Biochemist: The target is a short subunit dehydrogenase, possibly just one domain of it: MNFKDKVVIVTGGGQGIGRCIAQTFASKGAKVVIAEIDDEAGLENEEYIRKNGGEALFVHTDVALEEDVKNMVNKTIETYGKIDILINNAGIGSGGTIYTILSQ

The starting binder is a nanobody, with both chains numbered sequentially: QVQLQESGGGLVQAGSSLRLACAATGSISDIWIMGWYRQAPGKQRGMVAIIQSFGRAVYADSVKGRFTISRDNAKNTVYLQMNSLKPEDTATYYCHAKVKNAGLGPGEFDKYWGQGTQVTVSS

Structure prediction before any mutation:
């Protein structure tokens, strides 16, 4: 409800806190892109969200690699048409998660 | 308990094709991920291809366009079609599965590995 029709990218979204963030956004109506370097974890979380009636797409992403970040953006736009929110969770230390709201 | 049985390996010439199969047997609940990993001598085991129950697959870059993974959920079987084989594809191929067995909590899976099947590609 709160995030219906929003497109949210979660980096590190296949594991740990990122996994929970991705699942929570999806449960609130968001379309979630799971940007994750671990293919099994990413694909598994995509399956979890889809089995629970949500929308998600796993994209293999090493955030340190520009090519991967470009591919992440391209796949998101190809699949969902836009990017509304970026949760920059990958590479975040124990201090927390940073997010950016992207203006359309 | 789930057991994974691989078949279809062998010795072939470069440029040939092989089809691997892996059947899951035993007390099978909900298999979420199935796939193939490989290990050449002196190297670490690496992902070749994995596939979710909805049919979405992920491939290692080195096999994209040559290998195709598929699964038959009714038979709990995963297949790997390997075309245009190269000597660098020589490895032991291991079937892998993540299973949501009864009694596991959220995010928990049991992981299973086959014994491996040898693929040798000669020039």
């Amino acid at each position: 409800m709160n995030f219906k029709d929003k497109v949210v990218i979660v980096t590190g979204g296949g594991q740990g806190i990122g996994r929970c963030i991705a699942q929570t956004f999806a449960s609130k109506g968001a379309k979630v892109v799971i940007a994750e370097i671990d293919d099994e974890a990413g694909l598994e979380n995509e399956e979890y969200i889809r089995k629970n009636g949500g929308e998600a797409l796993f994209v293999h992403t090493d955030v340190a690699l520009e090519e991967d970040v470009k591919n992440m953006v391209n796949k998101t736009i190809e699949t969902y048409g836009k990017i509304d929110i970026l949760i920059n969770n990958a590479g975040i230390g124990s201090g927390g998660t940073i997010y950016t709201i992207l203006s359309q | 308990q789930v057991q994974l049985q691989e078949s279809g390996g062998g010795l072939v010439q470069a440029g040939s094709s092989l089809r691997l199969a892996c059947a899951a047997t035993g007390s099978i609940s909900d298999i979420w991920i199935m796939g193939w990993y490989r290990q050449a001598p002196g190297k670490q085991r690496g992902m070749v291809a994995i596939i979710q129950s909805f049919g979405r697959a992920v491939y290692a870059d080195s096999v994209k366009g040559r290998f195709t993974i598929s699964r038959d959920n009714a038979k709990n079987t995963v297949y790997l079609q390997m075309n245009s084989l190269k000597p660098e594809d020589t490895a032991t191929y291991y079937c892998h599965a993540k299973v949501k067995n009864a009694g596991l909590g959220p995010g928990e899976f049991d992981k299973y590995w086959g014994q491996g099947t040898q693929v040798t590609v000669s020039s």

How does it sit?

Structural biologist: Mainly against a charged helical stretch of the target, from Asp39 to Lys51. CDR2 covers target Leu43, Glu46 and Glu47, CDR1 reaches Tyr48 and Lys51, and CDR3 meets Glu40 and Glu44. All structures and outcomes here are computed predictions, untested by experiment.

Biochemist: Take Phe54Gln/Arg56Ile, in CDR2. Phe54 lies against target Glu47, Arg50 and Lys51, while Arg56 salt-bridges target Glu46 and hydrogen-bonds to the backbone of Phe58.

Structural biologist: That is a large predicted loss, with no reliable placement of the binder. Removing both an aromatic surface and a charge pair probably costs too much.

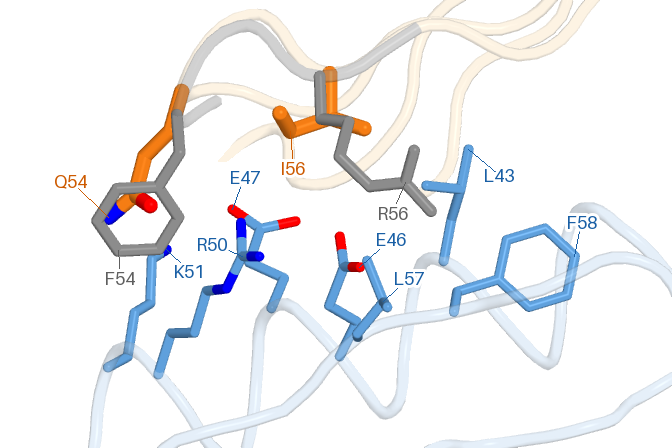
Phe54Gln/Arg56Ile near target Glu46, Arg50 and Phe58, with old side chains gray, new ones orange and target residues blue. Throughout, dashed lines are the polar contacts of just the one model drawn; only those that persist from model to model count as bonds in the text.

Biochemist: What about Trp32Tyr/Gly107Asp? Trp32 in CDR1 rests on target Glu47, Tyr48 and Lys51; Gly107 in CDR3 only grazes Arg19 and Glu44.

Structural biologist: This candidate comes out ahead in the prediction and becomes the parent sequence. Tyr32 keeps the same partners, and Asp107 pairs with target Arg19. The added salt bridge may explain the gain, though neither change appears alone.

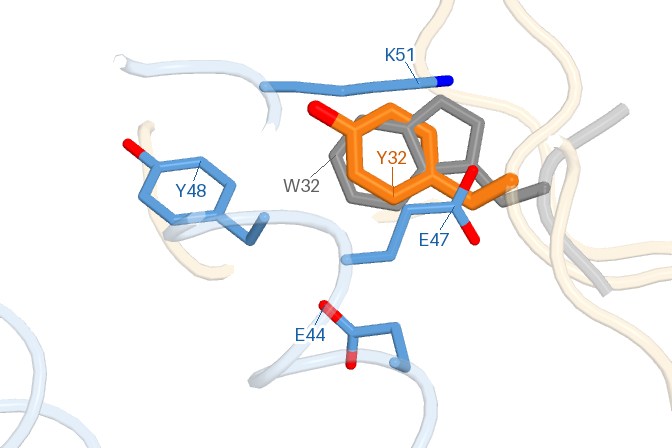
Trp32Tyr beside target Glu47, Tyr48 and Lys51.

Biochemist: And Gln52Ile/Asn101Ser? Gln52 in CDR2 touches target Leu43 and Glu47, hydrogen-bonding to Glu46 and the Leu43 backbone. Asn101 in CDR3 has no lasting contact.

Structural biologist: The predicted effect is positive, and both changes join the parent sequence. Ile52 trades hydrogen bonds for packing against target Leu43, Glu46 and Glu47, whose aliphatic portions plausibly suit it. Ser101 stays uninvolved, making position 52 the likelier cause.

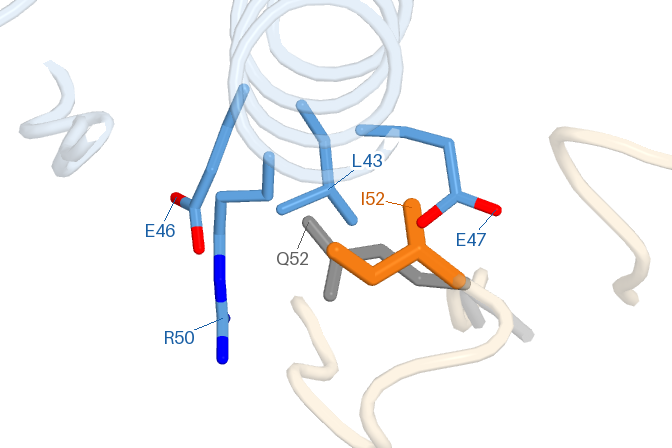
Gln52Ile among target Leu43, Glu46 and Glu47.

Biochemist: In Ser53Arg/Asp107Asn, CDR2's Ser53 starts out hydrogen-bonded to target Glu47 through side chain and backbone, and Asp107 paired with Arg19.

Structural biologist: That is expected to hurt badly. Despite its complementary charge, Arg53 hardly reaches target Glu47, and Asn107 keeps only a hydrogen bond to Arg19. Arginine may be too long to replace serine's close-range bonding.

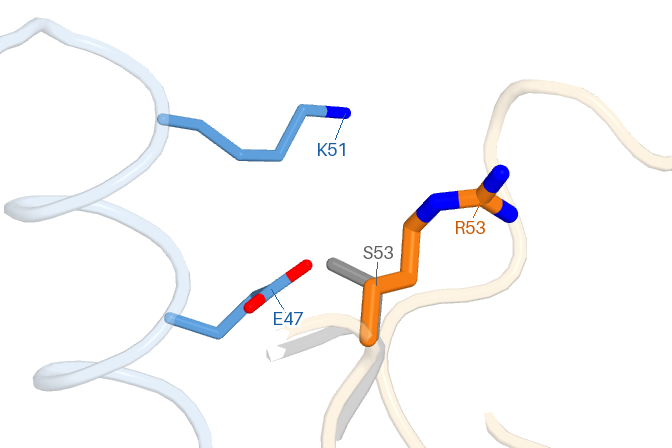
Ser53Arg near target Glu47 and Lys51.

Biochemist: How about Ala57Ile/Val58Glu, in CDR2? Ala57 brushes target Leu43, and Val58 contacts Asp39, Leu43 and Phe58.

Structural biologist: It falls far behind in the prediction, and the binding position is uncertain. A glutamate beside target Asp39 and hydrophobic residues seems unfavorable, though the bulkier Ile57 could contribute.

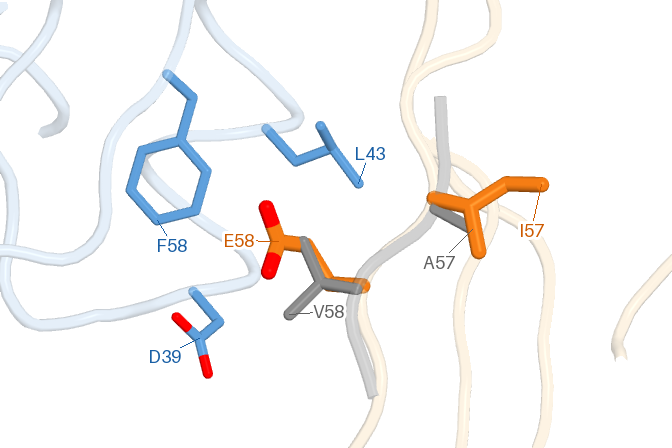
Ala57Ile/Val58Glu overlaid on the parent's pose, near target Asp39, Leu43 and Phe58.

Biochemist: Consider Ile31Ser/Ile52Thr. The backbone of Ile31 in CDR1 bonds to target Lys51, and Ile52 spans Leu43, Glu46 and Glu47.

Structural biologist: The predicted loss is large. Ser31 keeps the backbone bond, but Thr52 misses target Glu46. The salt bridges from binder Asp30 to Lys51 and binder Lys98 to Glu44 also disappear, suggesting a generally looser fit.

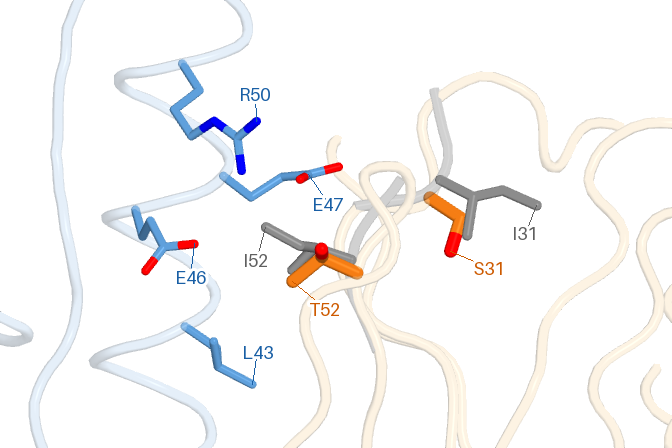
Ile31Ser/Ile52Thr, with target Leu43, Glu46 and Glu47.

Biochemist: Ile52Val/Ser53Asp changes that same isoleucine and the serine bonded to target Glu47. What happens?

Structural biologist: It is expected to reduce affinity sharply. Val52 falls short of target Glu46. Asp53 pairs with target Lys51 but sits beside Glu47, probably replacing hydrogen bonds with repulsion.

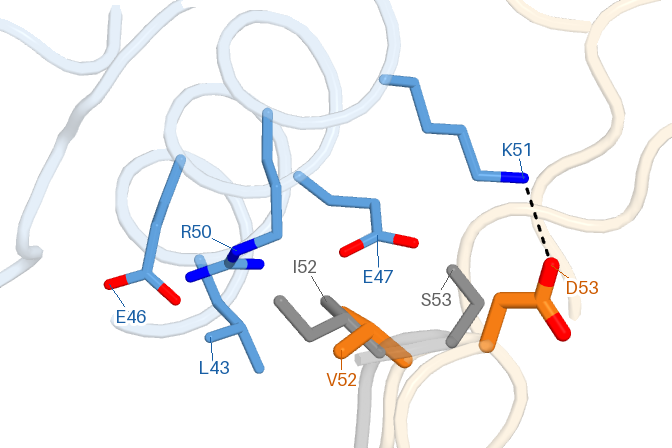
Ile52Val/Ser53Asp near target Glu46, Glu47 and Lys51.

Biochemist: And Asp30Glu/Ile51Val/Ile52Val? Asp30 in CDR1 salt-bridges target Lys51, binder Ile51 skims Leu43, and Ile52 packs beside it.

Structural biologist: The predicted effect is strongly negative. Glu30 preserves the salt bridge, Val51 has no stable contact, and Val52 again misses target Glu46. These are conservative changes, so the fit around position 52 may be exacting.

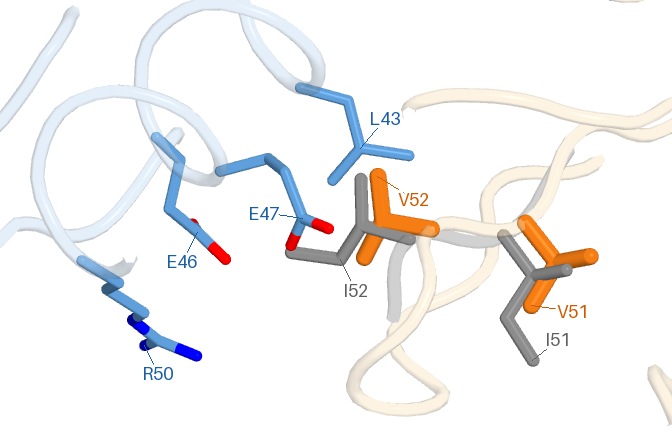
Ile51Val/Ile52Val beside target Leu43, Glu46 and Glu47.

Biochemist: Ile52Gln/Phe54Leu restores glutamine over target Leu43 and replaces the ring lying on Glu47, Arg50 and Lys51.

Structural biologist: That comes out behind in the prediction. Gln52 regains its hydrogen bonds and Leu54 keeps the ring's partners, but binder Asp30, Ile33 and Lys98 each lose some packing. The result fits a preference for isoleucine at 52, although Leu54 could share responsibility.

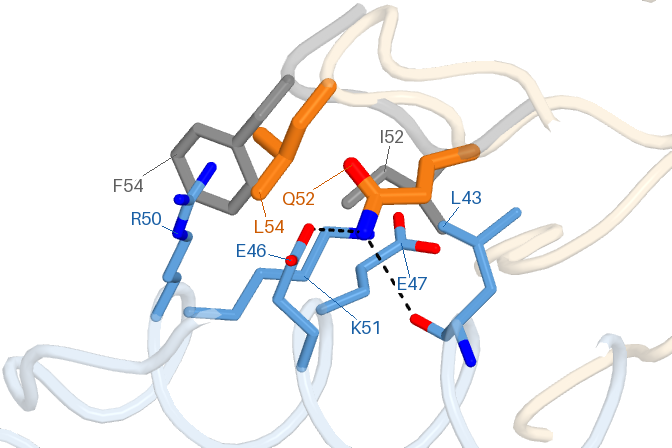
Ile52Gln/Phe54Leu along target Leu43, Glu47, Arg50 and Lys51.

Biochemist: What of Asp30His/Ile52Val, at the acid paired with target Lys51 and the isoleucine spanning Leu43, Glu46 and Glu47?

Structural biologist: It brings a large predicted loss. His30 touches target Lys51 without a salt bridge, and binder Lys98 loses its bridge to Glu44. Val52 once more lacks the Glu46 contact, making it a recurring suspect, though never isolated.

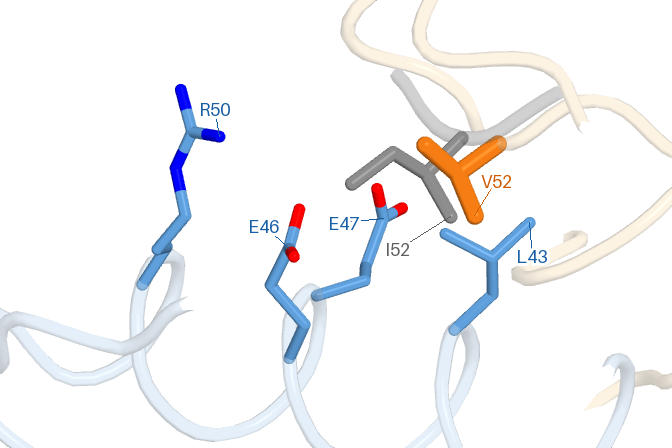
Ile52Val with target Leu43, Glu46 and Glu47.

Biochemist: Take Ile33His/Arg56His/Ala57Tyr. Ile33 in CDR1 contacts target Glu40 and Glu44, Arg56 holds Glu46 and the Phe58 backbone, and Ala57 grazes Leu43.

Structural biologist: This is expected to hurt greatly, and no dependable binding arrangement emerges. Histidine lacks arginine's reach and reliable charge, which may matter, but any of these changes could be responsible.

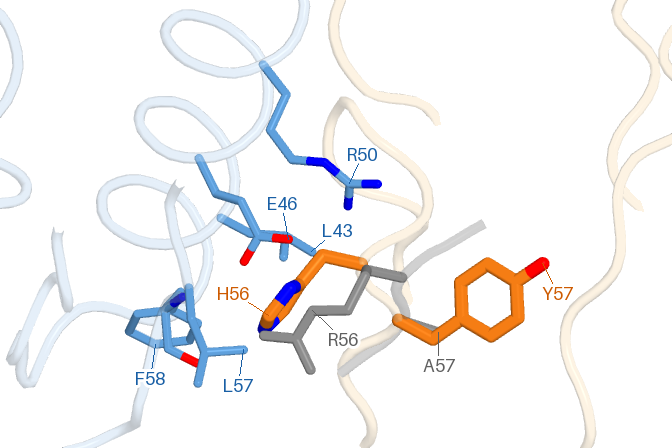
Arg56His/Ala57Tyr superimposed on the parent's pose, near target Leu43, Glu46 and Phe58.

Biochemist: How does Tyr32Glu/Phe54Ile fare? Both rings lie on target Glu47 and Lys51, with Tyr32 also touching Tyr48 and Phe54 touching Arg50.

Structural biologist: The prediction puts it far behind. Glu32 sits near target Glu44 and Glu47, Ile54 scarcely meets Arg50, and binder Asp30 releases Lys51. Charge repulsion and lost aromatic packing probably both count.

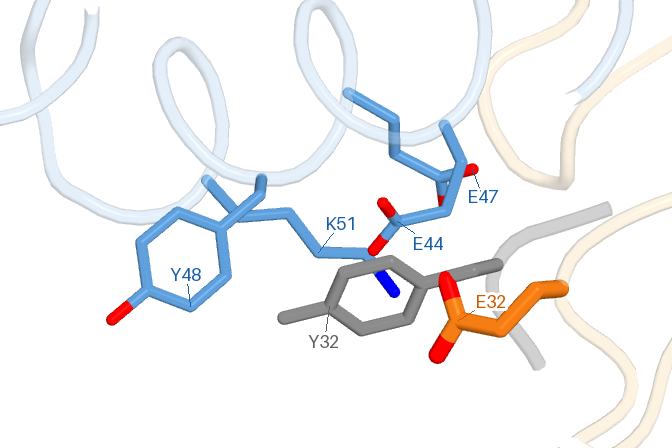
Tyr32Glu near target Glu44, Glu47 and Tyr48.

Biochemist: And Ile31Leu/Ile33Lys? Ile31 offers its backbone to target Lys51, while Ile33 rests against Glu40 and Glu44.

Structural biologist: The predicted effect is about neutral, so the parent sequence stays. Leu31 retains the backbone bond, and Lys33 salt-bridges both glutamates. However, binder His96 loses its hydrogen bond to target Glu40 and Ile52 leaves Glu46, perhaps cancelling the benefit.

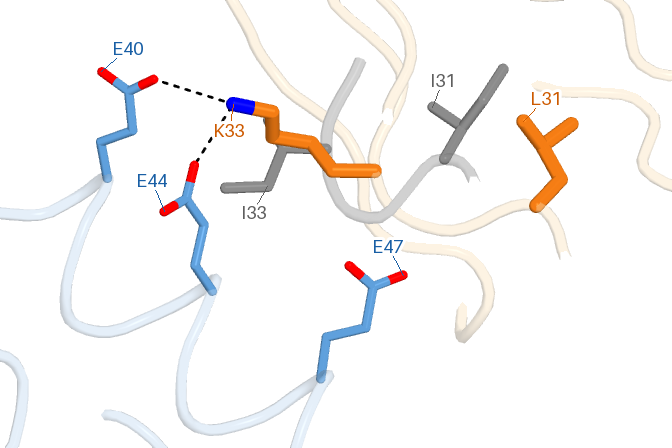
Ile31Leu/Ile33Lys by target Glu40, Glu44 and Glu47.

Biochemist: Consider Asp30Glu/Ile50Pro. Asp30 pairs with target Lys51, and Ile50 in CDR2 covers Glu40 and Leu43.

Structural biologist: That is expected to reduce affinity. Glu30 holds the salt bridge, but Pro50 touches only target Leu43, and binder Lys98 parts from Glu44. Proline offers less reach and may disturb the local backbone.

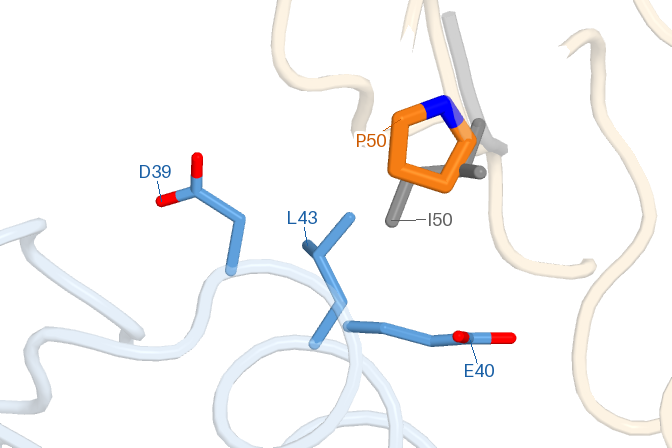
Ile50Pro near target Asp39, Glu40 and Leu43.

Biochemist: What about Ser53Ala/Val58Leu? Ser53 hydrogen-bonds to target Glu47, and Val58 touches Asp39, Leu43 and Phe58.

Structural biologist: There is a large predicted loss. Ala53 makes no lasting contact, Leu58 retains only target Asp39, and binder Asp30 separates from Lys51. The missing hydroxyl is a plausible cause, since every candidate replacing Ser53 does poorly, though always with another change.

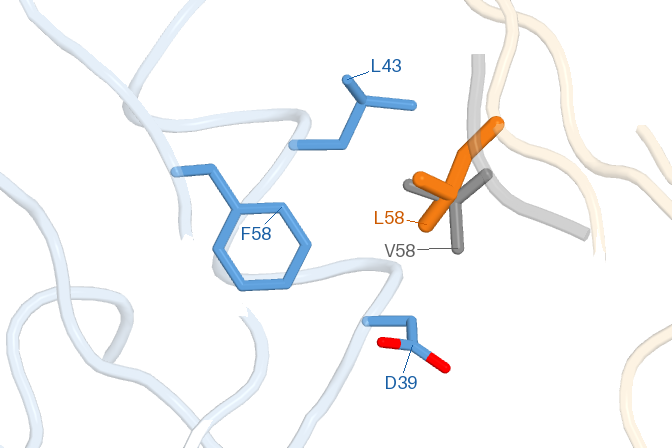
Val58Leu beside target Asp39, Leu43 and Phe58.

Biochemist: And Val58Ala/His96Tyr/Phe109Leu? Val58 has those same partners; in CDR3, His96 hydrogen-bonds to target Glu40 and Phe109 lies on Glu44.

Structural biologist: This is a predicted gain, and all three changes are kept. Tyr96 both bonds to and packs against target Glu40, while Leu109 maintains contact with Glu44. Ala58 touches only Asp39, as Leu58 does, so its contacts do not explain the gain. Tyrosine's extra packing might, but its contribution is not isolated.

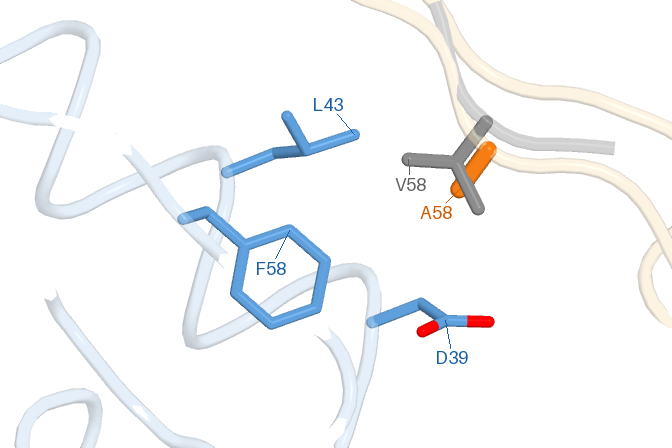
Val58Ala near target Asp39, Leu43 and Phe58.

Biochemist: Which design is best overall?

Structural biologist: That one, carrying Trp32Tyr/Gln52Ile/Val58Ala/His96Tyr/Asn101Ser/Gly107Asp/Phe109Leu. It comes out far ahead of the start in the prediction, with a confidently modelled interface.

Its sequence is: QVQLQESGGGLVQAGSSLRLACAATGSISDIYIMGWYRQAPGKQRGMVAIIISFGRAAYADSVKGRFTISRDNAKNTVYLQMNSLKPEDTATYYCYAKVKSAGLGPDELDKYWGQGTQVTVSS

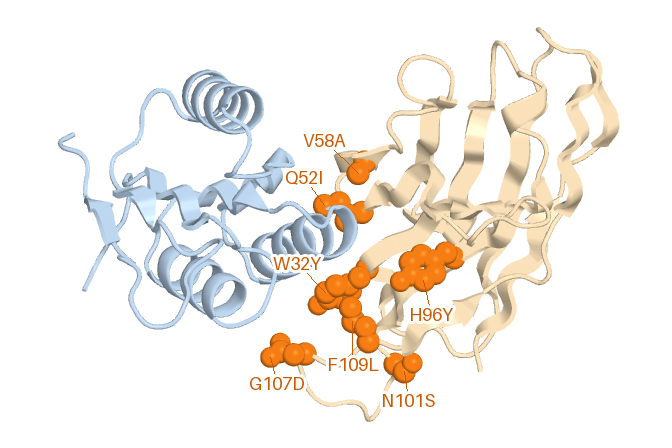
The final complex, with the target pale blue, the binder pale orange and side chains differing from the start as orange spheres.

Biochemist: So what does this target want from a binder?

Structural biologist: The predictions favor packing along its charged helix, with well-placed polar partners, though combined changes make individual preferences inferences. On the binder, they favor aromatic rings at 32 and 54 around target Glu47 and Lys51, isoleucines at 50 and 52 over Leu43, and a small hydroxyl at 53 for Glu47. Binder Arg56 pairs with target Glu46, Lys98 with Glu40 and Glu44, and an acid at 30 with Lys51. Tyrosines at 37 and 96 hydrogen-bond to target Glu40, while alanine suffices at 58.

The predictions argue against acids at binder positions 32, 53 and 58, which face target carboxylates, and against shortening Ile52, replacing Ser53 or Arg56, or putting proline at 50. Extra salt bridges, as with Lys33, need not help when neighboring contacts are lost.